# Mutating an antibody Fv against a C-type lectin domain-containing protein

The target was a C-type lectin domain-containing protein from Percomorphaceae.

Target sequence: MSLCLMLFPVCPAGWKMFSCTCYLFSTKTDSWENGRQDCRDRGAELVTIDTVEKQEFISKTIKADNWIGLNDREKEGTWKWIDGTPLTVGYWRTGEPNNNGPGGEEDCVQIRSGVNAKESWNDVHCDNSLPWICAKKPQYLHEF

Starting heavy chain (HC) and light chain (LC), each numbered sequentially: VH: QVQLQQSGPELVRPGASVKMSCKASGYSITDSFMHWVKQRPGQALEWIGMIYPGEDYTTLNQKFRGKATLNVDKSSNTAYMQLSSLTSEDSAVYYCARQMGFDQYWGQGTTLTVSS VL: DIQMTQSPASLSASVGETVTITCRASENIIGLLTWYQQKQGKSPQLLVYNIDNLAEGVPSRFSGSGSGTQFSLKINSLQPEDFGGYFCQHIYKPELTFGGGTKLEVK

Folding the sequences together gives this model.
């Protein structure tokens, strides 16, 4: 589980390391797609949350609602992580996801700040302006 | 910026235990490794062990298992090391050092004197 | 554990001279060799990482070299501030052992 720690993982300046993954919590806000592009420009992706440990770490760390790497844009109602990871457990707010958001379909997912970590996901309009979370694999000391 | 403030010198009797602290400022101790290092006067550095508090990961040098215990208090951003069953061989300066990648910051050291 | 054999234990030199300190690992450490400088009464400071990479702020008169199990630290044109202690350490796998150290003294 934490075997990578013996290899001394390294994240770029300003990134946080958890469970052998580097995370960047943006200081800017933008649409889901622009946040995604920022992550890709950094060699990363919008975060995938596939364990309860990652969910709890992120929930503790954020100070505002943030974009995560989950949407249903490919097929409405079918929620997919953009990194291809299967969605098995969702940490949805009670009553979410819903199909009745104002102004049309709400196709992108935020993680909400200051709420129960296990019930914090909400689907919202992808054009909302939120900060975002990038994730990528660390480098290791021997690679330098 | 990043600073590690270690607790003051200790004078103790053989057989006792001592607990020394390393208070971090300028970063969260959950974001990095914390190492502990022993140095007896005029002698080499000895690696005691390390802790990665963000994932409750601890590794000790086998020489110090049963002698040293590493802990943190995340709420006070402070690392601790306890040494038990003290002997004169434990008289040394003890350093804590924060390490992430190639960023390193060392505390000023805590001098332990074990004397009858 | 991996033993780190450092030599010489003590070295006297004058300002302007070039010195070399060596460190030998008991097994291959895949280049995870670190050098520290320690001034008298002070904490150690990172000097070189991964054999030959200078830490931030370290002057270019310092250089590291080596491979496998044999490593060297070279200081060209010694300056007054270079006198003190030098230690190697491997960070390949616990236990992260140090070399025995070299005391560099002004002649």
């Amino acid at each position: 589980m934490s075997l990578c720690l013996m290899l001394f993982p390294v994240c770029p300046a300003g990134w946080k390391m958890f469970s052998c993954t580097c995370y960047l919590f943006s200081t800017k806000t933008d649409s889901w797609e622009n946040g995604r592009q920022d992550c890709r420009d950094r060699g990363a992706e919008l975060v995938t949350i596939d364990t309860v440990e990652k969910q709890e770490f992120i929930s503790k760390t954020i100070k505002a609602d943030n974009w995560i790497g989950l949407n249903d844009r490919e097929k409405e109602g079918t929620w997919k992580w953009i990194d291809g990871t299967p969605l098995t457990v969702g940490y949805w707010r009670t009553g979410e996801p819903n199909n009745n958001g104002p102004g049309g379909e709400e196709d992108c997912v935020q993680i909400r700040s200051g709420v129960n970590a296990k019930e914090s996901w909400n689907d919202v309009h992808c054009d909302n302006s939120l900060p975002w979370i990038c994730a990528k694999k660390p480098q290791y000391l021997h690679e330098f | 910026q990043v600073q590690l403030q270690q607790s003051g010198p200790e004078l103790v009797r053989p057989g006792a235990s001592v607990k020394m602290s390393c208070k971090a400022s300028g970063y969260s101790i959950t974001d990095s490794f914390m190492h502990w290092v022993k140095q007896r006067p005029g002698q080499a550095l000895e690696w005691i062990g390390m802790i990665y508090p963000g994932e409750d990961y601890t590794t000790l040098n086998q020489k110090f298992r049963g002698k040293a215990t590493l802990n943190v208090d995340k709420s006070s951003n402070t690392a601790y090391m306890q040494l038990s069953s003290l002997t004169s061989e434990d008289s040394a300066v003890y350093y804590c050092a924060r390490q992430m990648g190639f960023d390193q910051y060392w505390g000023q050291g805590t001098t332990l004197t074990v004397s009858s | 554990d991996i033993q780190m054999t450092q030599s010489p234990a003590s070295l006297s030199a004058s300002v302007g001279e070039t010195v070399t300190i060596t460190c030998r690992a008991s097994e291959n450490i895949i280049g995870l060799l670190t050098w520290y400088q320690q001034k008298q009464g002070k904490s150690p400071q990172l000097l070189v990482y991964n054999i030959d990479n200078l830490a931030e702020g370290v002057p270019s008169r310092f250089s590291g070299s080596g491979s496998g199990t044999q490593f060297s630290l070279k200081i060209n044109s010694l300056q007054p501030e270079d006198f003190g202690g030098y230690f190697c350490q491997h960070i390949y796998k616990p236990e992260l052992t140090f070399g025995g150290g070299t005391k560099l003294e002004v002649k």

Binding was never measured; all structures and effects described here were computed predictions.

## Trial 1

The mutations were Y to D at HC position 57, G to D at HC position 101 and L to G at LC position 96. The starting design, the first parent, could not be placed reliably on the target, so its contacts were unknown.

The sequence containing these mutations was predicted to bind more loosely. Its placement was also uncertain, leaving no contacts to explain why.

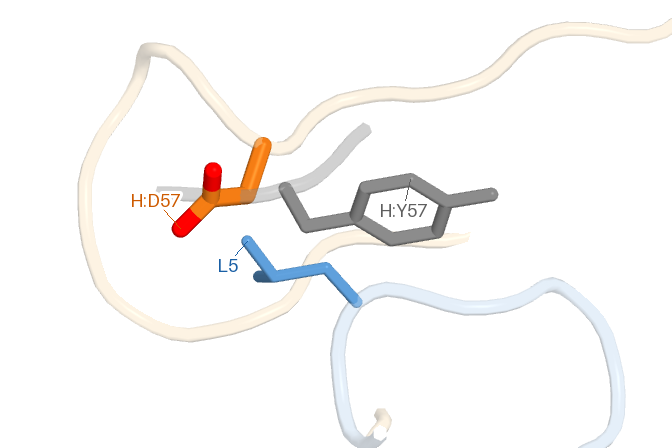
HC Y57D near target L5, with the old binder overlaid on the new pose (old side chain gray, new orange, target residues blue). These views use one predicted model apiece and draw its polar contacts as dashes; only those that persist from model to model count as bonds in the text.

## Trial 2

This trial changed D to L at HC position 31, E to S at HC position 55 and L to I at LC position 96, whose original contacts were likewise unknown.

Predicted affinity was compromised. Two acidic side chains had gone, but without a dependable model of the complex their role could not be judged.

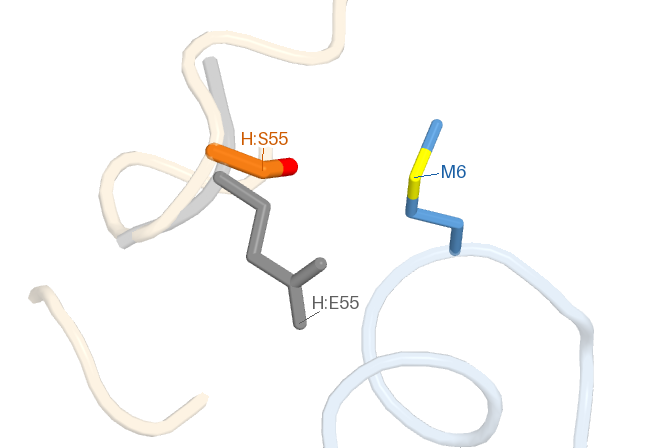
HC E55S near target M6, with the old binder overlaid on the new pose.

## Trial 3

The HC mutations were H to V at position 35, in CDR-H1, and G to A at position 54, in CDR-H2. Neither original residue had an established partner.

The binder carrying them underperformed the parent in predicted binding. Both sites had become more hydrophobic, yet no defined interface emerged.

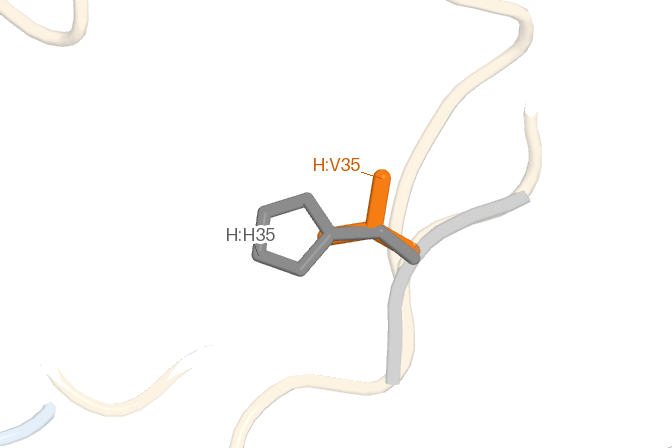
HC H35V, with the old binder overlaid on the new pose and no target residue near enough to draw.

## Trial 4

Two HC residues with unknown contacts were changed: F to W at position 33 and G to P at position 101.

This variant was expected to bind less tightly than the parent. The larger ring and more constrained CDR-H3 backbone left its position on the target unresolved.

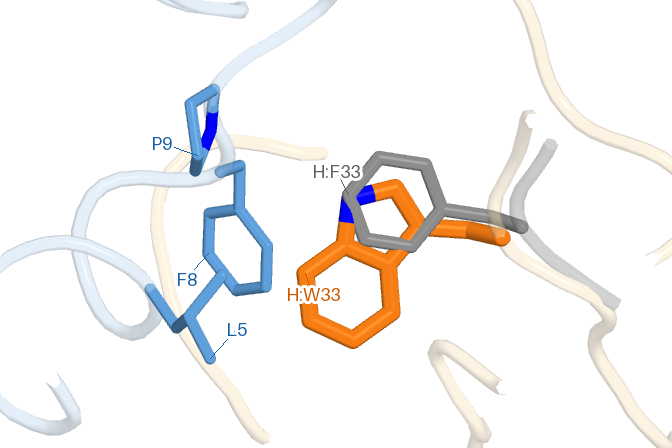
HC F33W near target L5, F8 and P9, with the old binder overlaid on the new pose.

## Trial 5

Both mutations lay in CDR-H2: M to I at HC position 50 and E to F at HC position 55. What the old residues touched was undetermined.

On this prediction, the pair would make binding weaker. No trustworthy contacts appeared to suggest a cause.

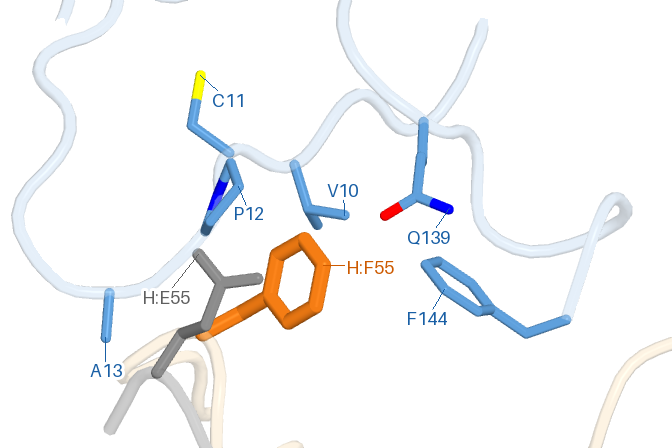
HC E55F near target V10, C11, P12 and F144, with the old binder overlaid on the new pose.

## Trial 6

Here E to F at HC position 55 was paired with I to A at LC position 51, in CDR-L2. Neither site had known partners.

Predicted binding went down, and placement remained uncertain. HC F55 was shared with the previous trial, but had not been tested alone.

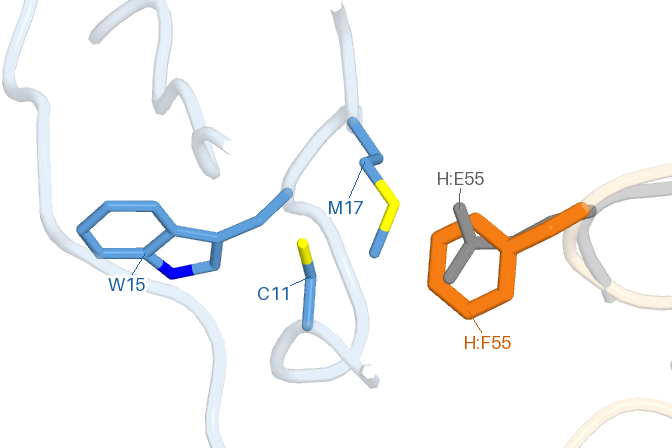
HC E55F near target C11, W15 and M17, with the old binder overlaid on the new pose.

## Trial 7

The mutations were Y to W at HC position 52 and E to R at HC position 55, again at sites with undefined contacts.

The resulting sequence was modelled as binding more loosely. Enlarging a ring and reversing a charge in CDR-H2 produced no credible interface, and the starting design remained the parent.

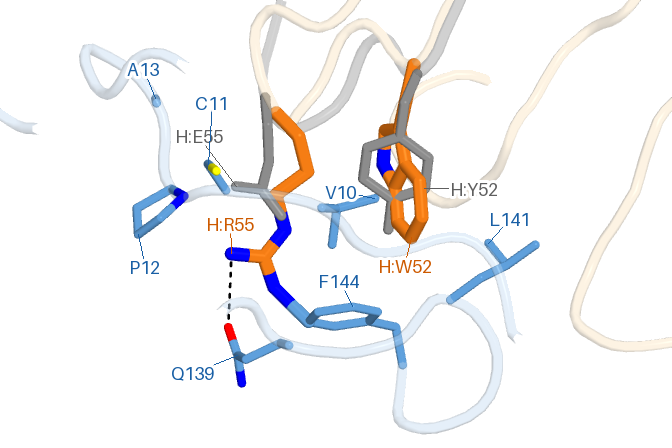
HC E55R and Y52W near target V10, P12, L141 and F144, with the old binder overlaid on the new pose.

## Trial 8

Neighbors in CDR-L3 were changed: I to L at LC position 91 and Y to L at LC position 92. Their original contacts were unknown.

Predicted affinity improved, and this variant became the parent. The complex could now be interpreted: LC L91 rested against target L141, in a helix near the C-terminus, while LC L92 grazed target M6 and L7. Leucine branches farther from the backbone than isoleucine, which may have suited position 91, although the two mutations were not separated.

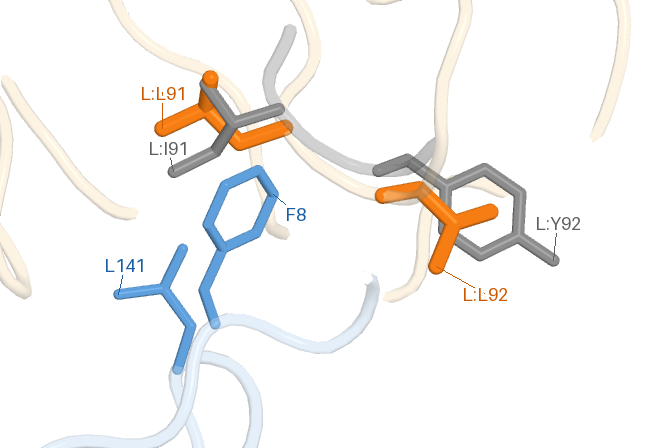
LC I91L and Y92L with target F8 and L141.

## Trial 9

The HC mutations were S to D at position 28, F to Y at position 33 and Y to F at position 57. HC S28 had no consistent partner, HC F33 lay against target L5 and F8, and HC Y57 contacted target L5.

The binder carrying them far outperformed the parent in predicted binding and replaced it. HC Y33 kept the old packing and added a hydrogen bond to the backbone of target L5. HC F57 covered target M1, L5 and M6, while HC D28 made no lasting contact. Plausibly, a hydroxyl helped where it could meet the backbone, and a plain ring suited the nonpolar side chains. The credit belonged to the set as a whole.

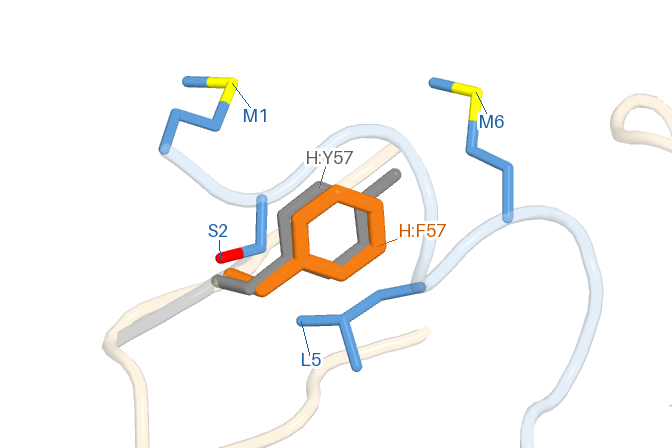
HC Y57F with target M1, S2, L5 and M6.

## Trial 10

The LC mutations were I to A at position 51 and L to M at position 91. LC I51 had no regular contact, whereas LC L91 leaned on target L141.

This variant was expected to bind more tightly and became the parent. LC M91 reached target F8 as well as L141, and LC A51 still lacked a steady partner. A flexible, nonpolar side chain may have fitted well between these target residues, but an indirect effect from LC position 51 was also possible.

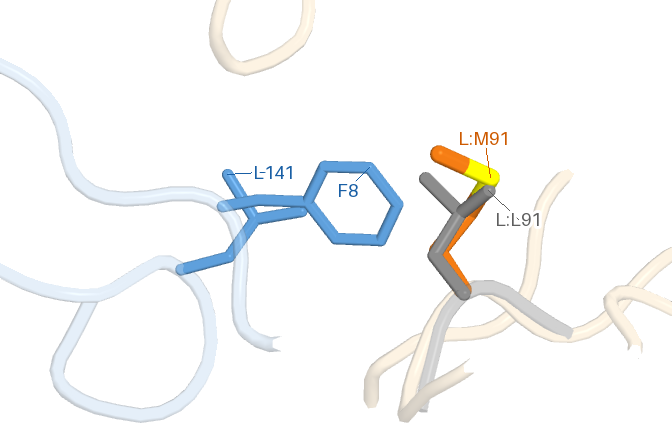
LC L91M with target F8 and L141.

## Trial 11

This trial combined T to V at HC position 59, M to Y at HC position 100 and L to M at LC position 96. HC T59 brushed target M6, HC M100 lightly touched target P9, V10 and M17, and LC L96 sat against target F8.

On this prediction, binding would be about the same, so the parent was retained. HC Y100 pressed against target V10 and M17 and hydrogen-bonded to the backbone of target C11. LC M96 still met target F8, while HC V59 had no stable contact. Elsewhere, HC Y52 lost its packing with target M17, as did LC M91 with target F8. Gains and losses may have cancelled.

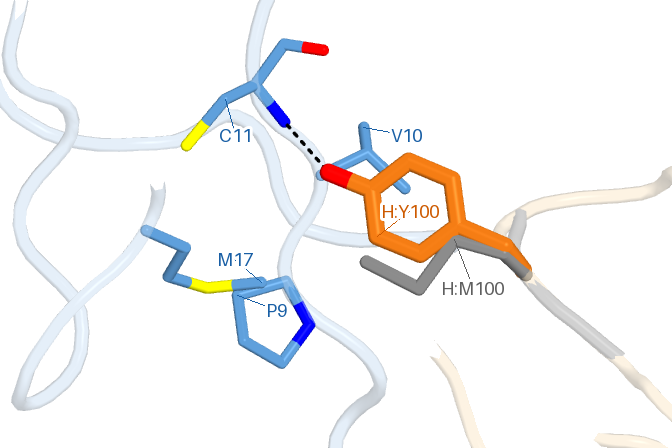
HC M100Y with target P9, V10, C11 and M17.

## Trial 12

The mutations were Y to G at HC position 33 and P to H at LC position 94. HC Y33 contacted target L5 and F8 and hydrogen-bonded to the L5 backbone; LC P94 rested on target M6.

Predicted binding fell sharply, and the binder could no longer be placed reliably. Glycine could replace neither the ring nor the hydroxyl of tyrosine, and histidine was larger and more polar than proline. Either mutation could have loosened the hold on the target's N-terminal segment.

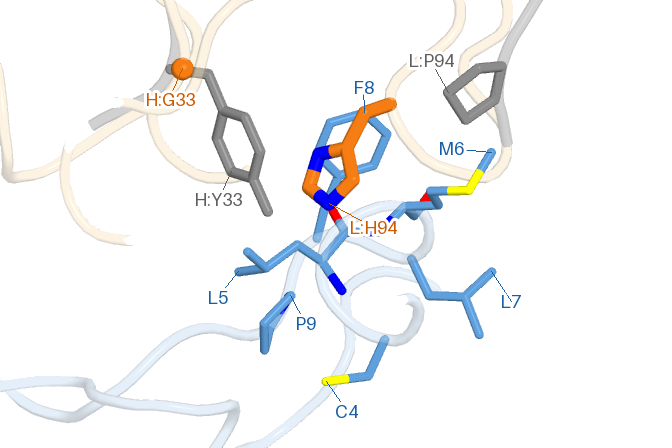
LC P94H and HC Y33G near target L5, M6, L7 and F8, with the variant overlaid on the parent's pose.

## Trial 13

Here M to Y at HC position 100 accompanied K to L at LC position 93. HC M100 skimmed target P9, V10 and M17, and LC K93 skimmed target M6 and L7.

The sequence containing this pair was predicted to bind much more loosely. Yet HC Y100 met target V10 and again bonded to the C11 backbone, LC L93 lay against target M6 and F8, and LC N50 gained a hydrogen bond to the backbone of target L141. These contacts did not explain the drop. Because HC Y100 had been tolerated in trial 11, suspicion fell on LC L93 or the combination.

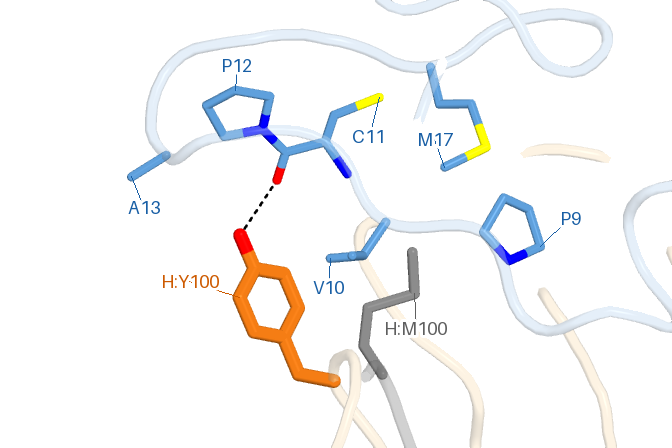
HC M100Y with target P9, V10, C11 and M17.

## Trial 14

The LC mutations were M to L at position 91 and L to Y at position 92. LC M91 contacted target F8 and L141, while LC L92 only grazed target M6 and L7.

Predicted affinity was essentially unaltered, and the parent stayed. Both new residues reproduced the old contacts. Leucine thus seemed able to serve like methionine at LC position 91, and position 92 appeared to be a tolerant edge site.

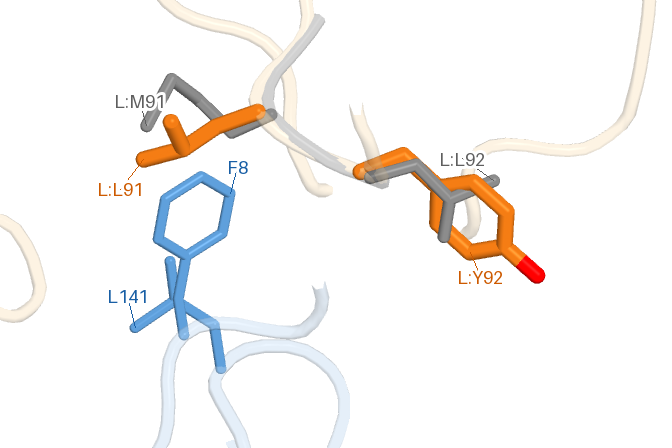
LC M91L and L92Y with target F8 and L141.

## Trial 15

In CDR-H3, the mutations were G to R at HC position 101 and F to Q at HC position 102. HC G101 just reached target V10 and L141, and HC F102 nestled against target L141 and F144.

The binder carrying them fell far short of the parent in predicted binding, and its placement became uncertain. A bulky, charged arginine may have crowded this hydrophobic patch, while polar glutamine was probably a poor substitute for an aromatic ring.

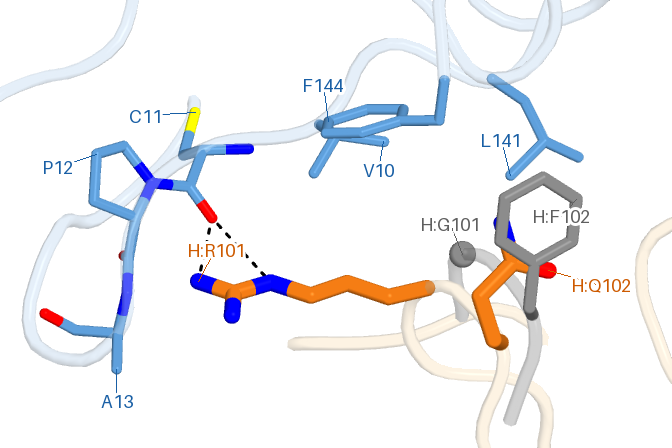
HC G101R and F102Q with target V10, P12, L141 and F144.

## Trial 16

This trial joined E to F at HC position 55 with M to I at LC position 91. HC E55 touched target L5 and F18 and hydrogen-bonded to the backbone of target S19. LC M91 lay against target F8 and L141.

This variant was expected to bind less tightly than the parent. HC F55 contacted target L5, M17 and F18 but lacked the hydrogen bond, and nearby HC Y52 lost its packing with target L5 and M17. LC I91 only brushed its partners. The missing bond, displaced packing and isoleucine's different shape could each have contributed.

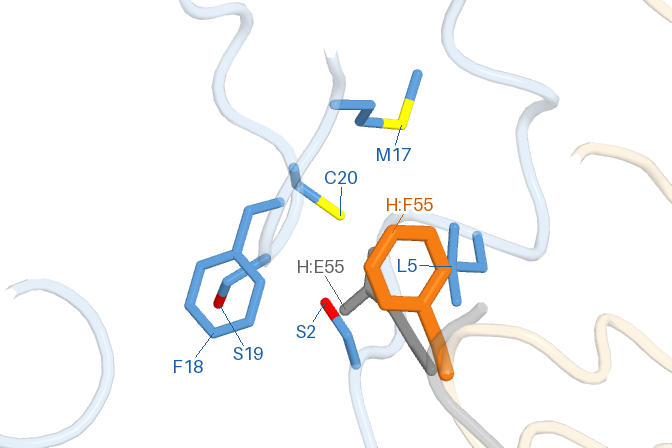
HC E55F with target L5, M17, F18 and S19.

## Trial 17

The HC mutations were Q to G at position 99 and F to L at position 102. HC Q99 rested against target F8, and HC F102 against target L141 and F144.

On this prediction, the pair would make binding much weaker. HC G99 lost the contact with target F8, although HC L102 kept both partners. HC D28 and D31 gained salt bridges to target K16, and LC N50 bonded to the backbone of target L141. These additions apparently could not offset a gap beside target F8, a smaller side chain at HC position 102, or both.

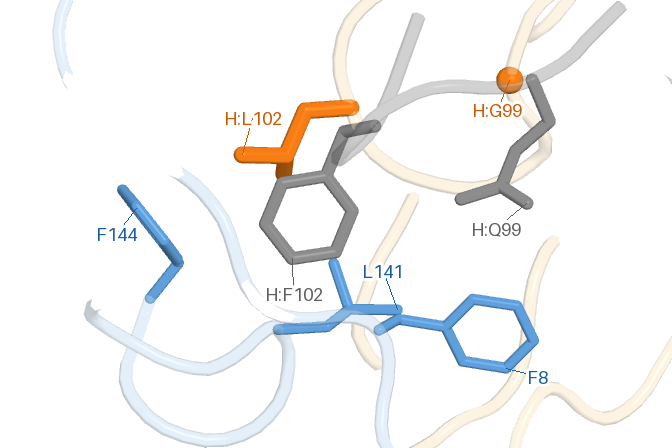
HC F102L and Q99G with target F8, L141 and F144.

## The final design

The best design came from trial 10 and carried the mutations of trials 8, 9 and 10. Relative to the start, it had HC D28, Y33 and F57 and LC A51, M91 and L92. Its predicted binding was far better, and its interface was modelled with confidence.

Final sequence: VH: QVQLQQSGPELVRPGASVKMSCKASGYDITDSYMHWVKQRPGQALEWIGMIYPGEDFTTLNQKFRGKATLNVDKSSNTAYMQLSSLTSEDSAVYYCARQMGFDQYWGQGTTLTVSS VL: DIQMTQSPASLSASVGETVTITCRASENIIGLLTWYQQKQGKSPQLLVYNADNLAEGVPSRFSGSGSGTQFSLKINSLQPEDFGGYFCQHMLKPELTFGGGTKLEVK

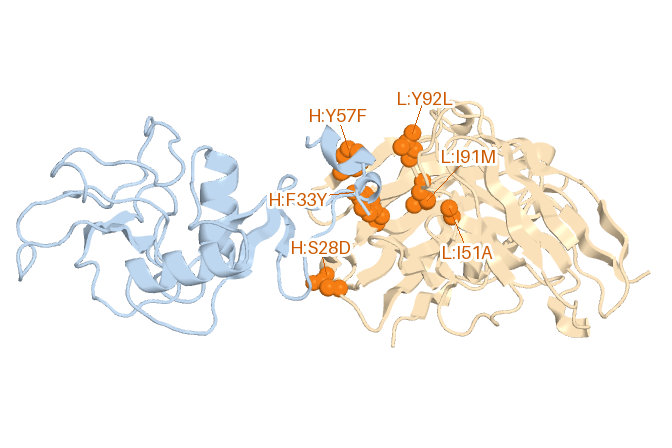
The whole final complex, with the target pale blue, the binder pale orange and side chains differing from the start as orange spheres.

## What the target wanted

The predictions favored a largely hydrophobic grip on both ends of the target sequence. Target F8 was central, surrounded by HC Y33, H35, M50 and Q99 and LC M91 and L96. The adjoining target L5 and M6 suited rings, supplied by HC Y33, Y52 and F57 and LC P94. At the other end, HC F102 and LC I30 and L32 covered target L141, H142 and F144 between them. LC position 91 linked the two regions, with methionine or leucine apparently preferable to isoleucine.

The favored hydrogen bonds went to the target's backbone: HC Y33 to L5, HC E55 to S19 and LC N50 to F144. These sites appeared to call for side chains with a polar tip.

The predictions argued against glycine at HC positions 33 and 99, bulky or charged residues at HC position 101, and replacing HC E55, HC F102, LC K93 or LC P94. Each warning rested on combined mutations, so none was established individually. Extra contacts did not by themselves improve predicted binding, and the favored course was to preserve the packing around target F8 and L141.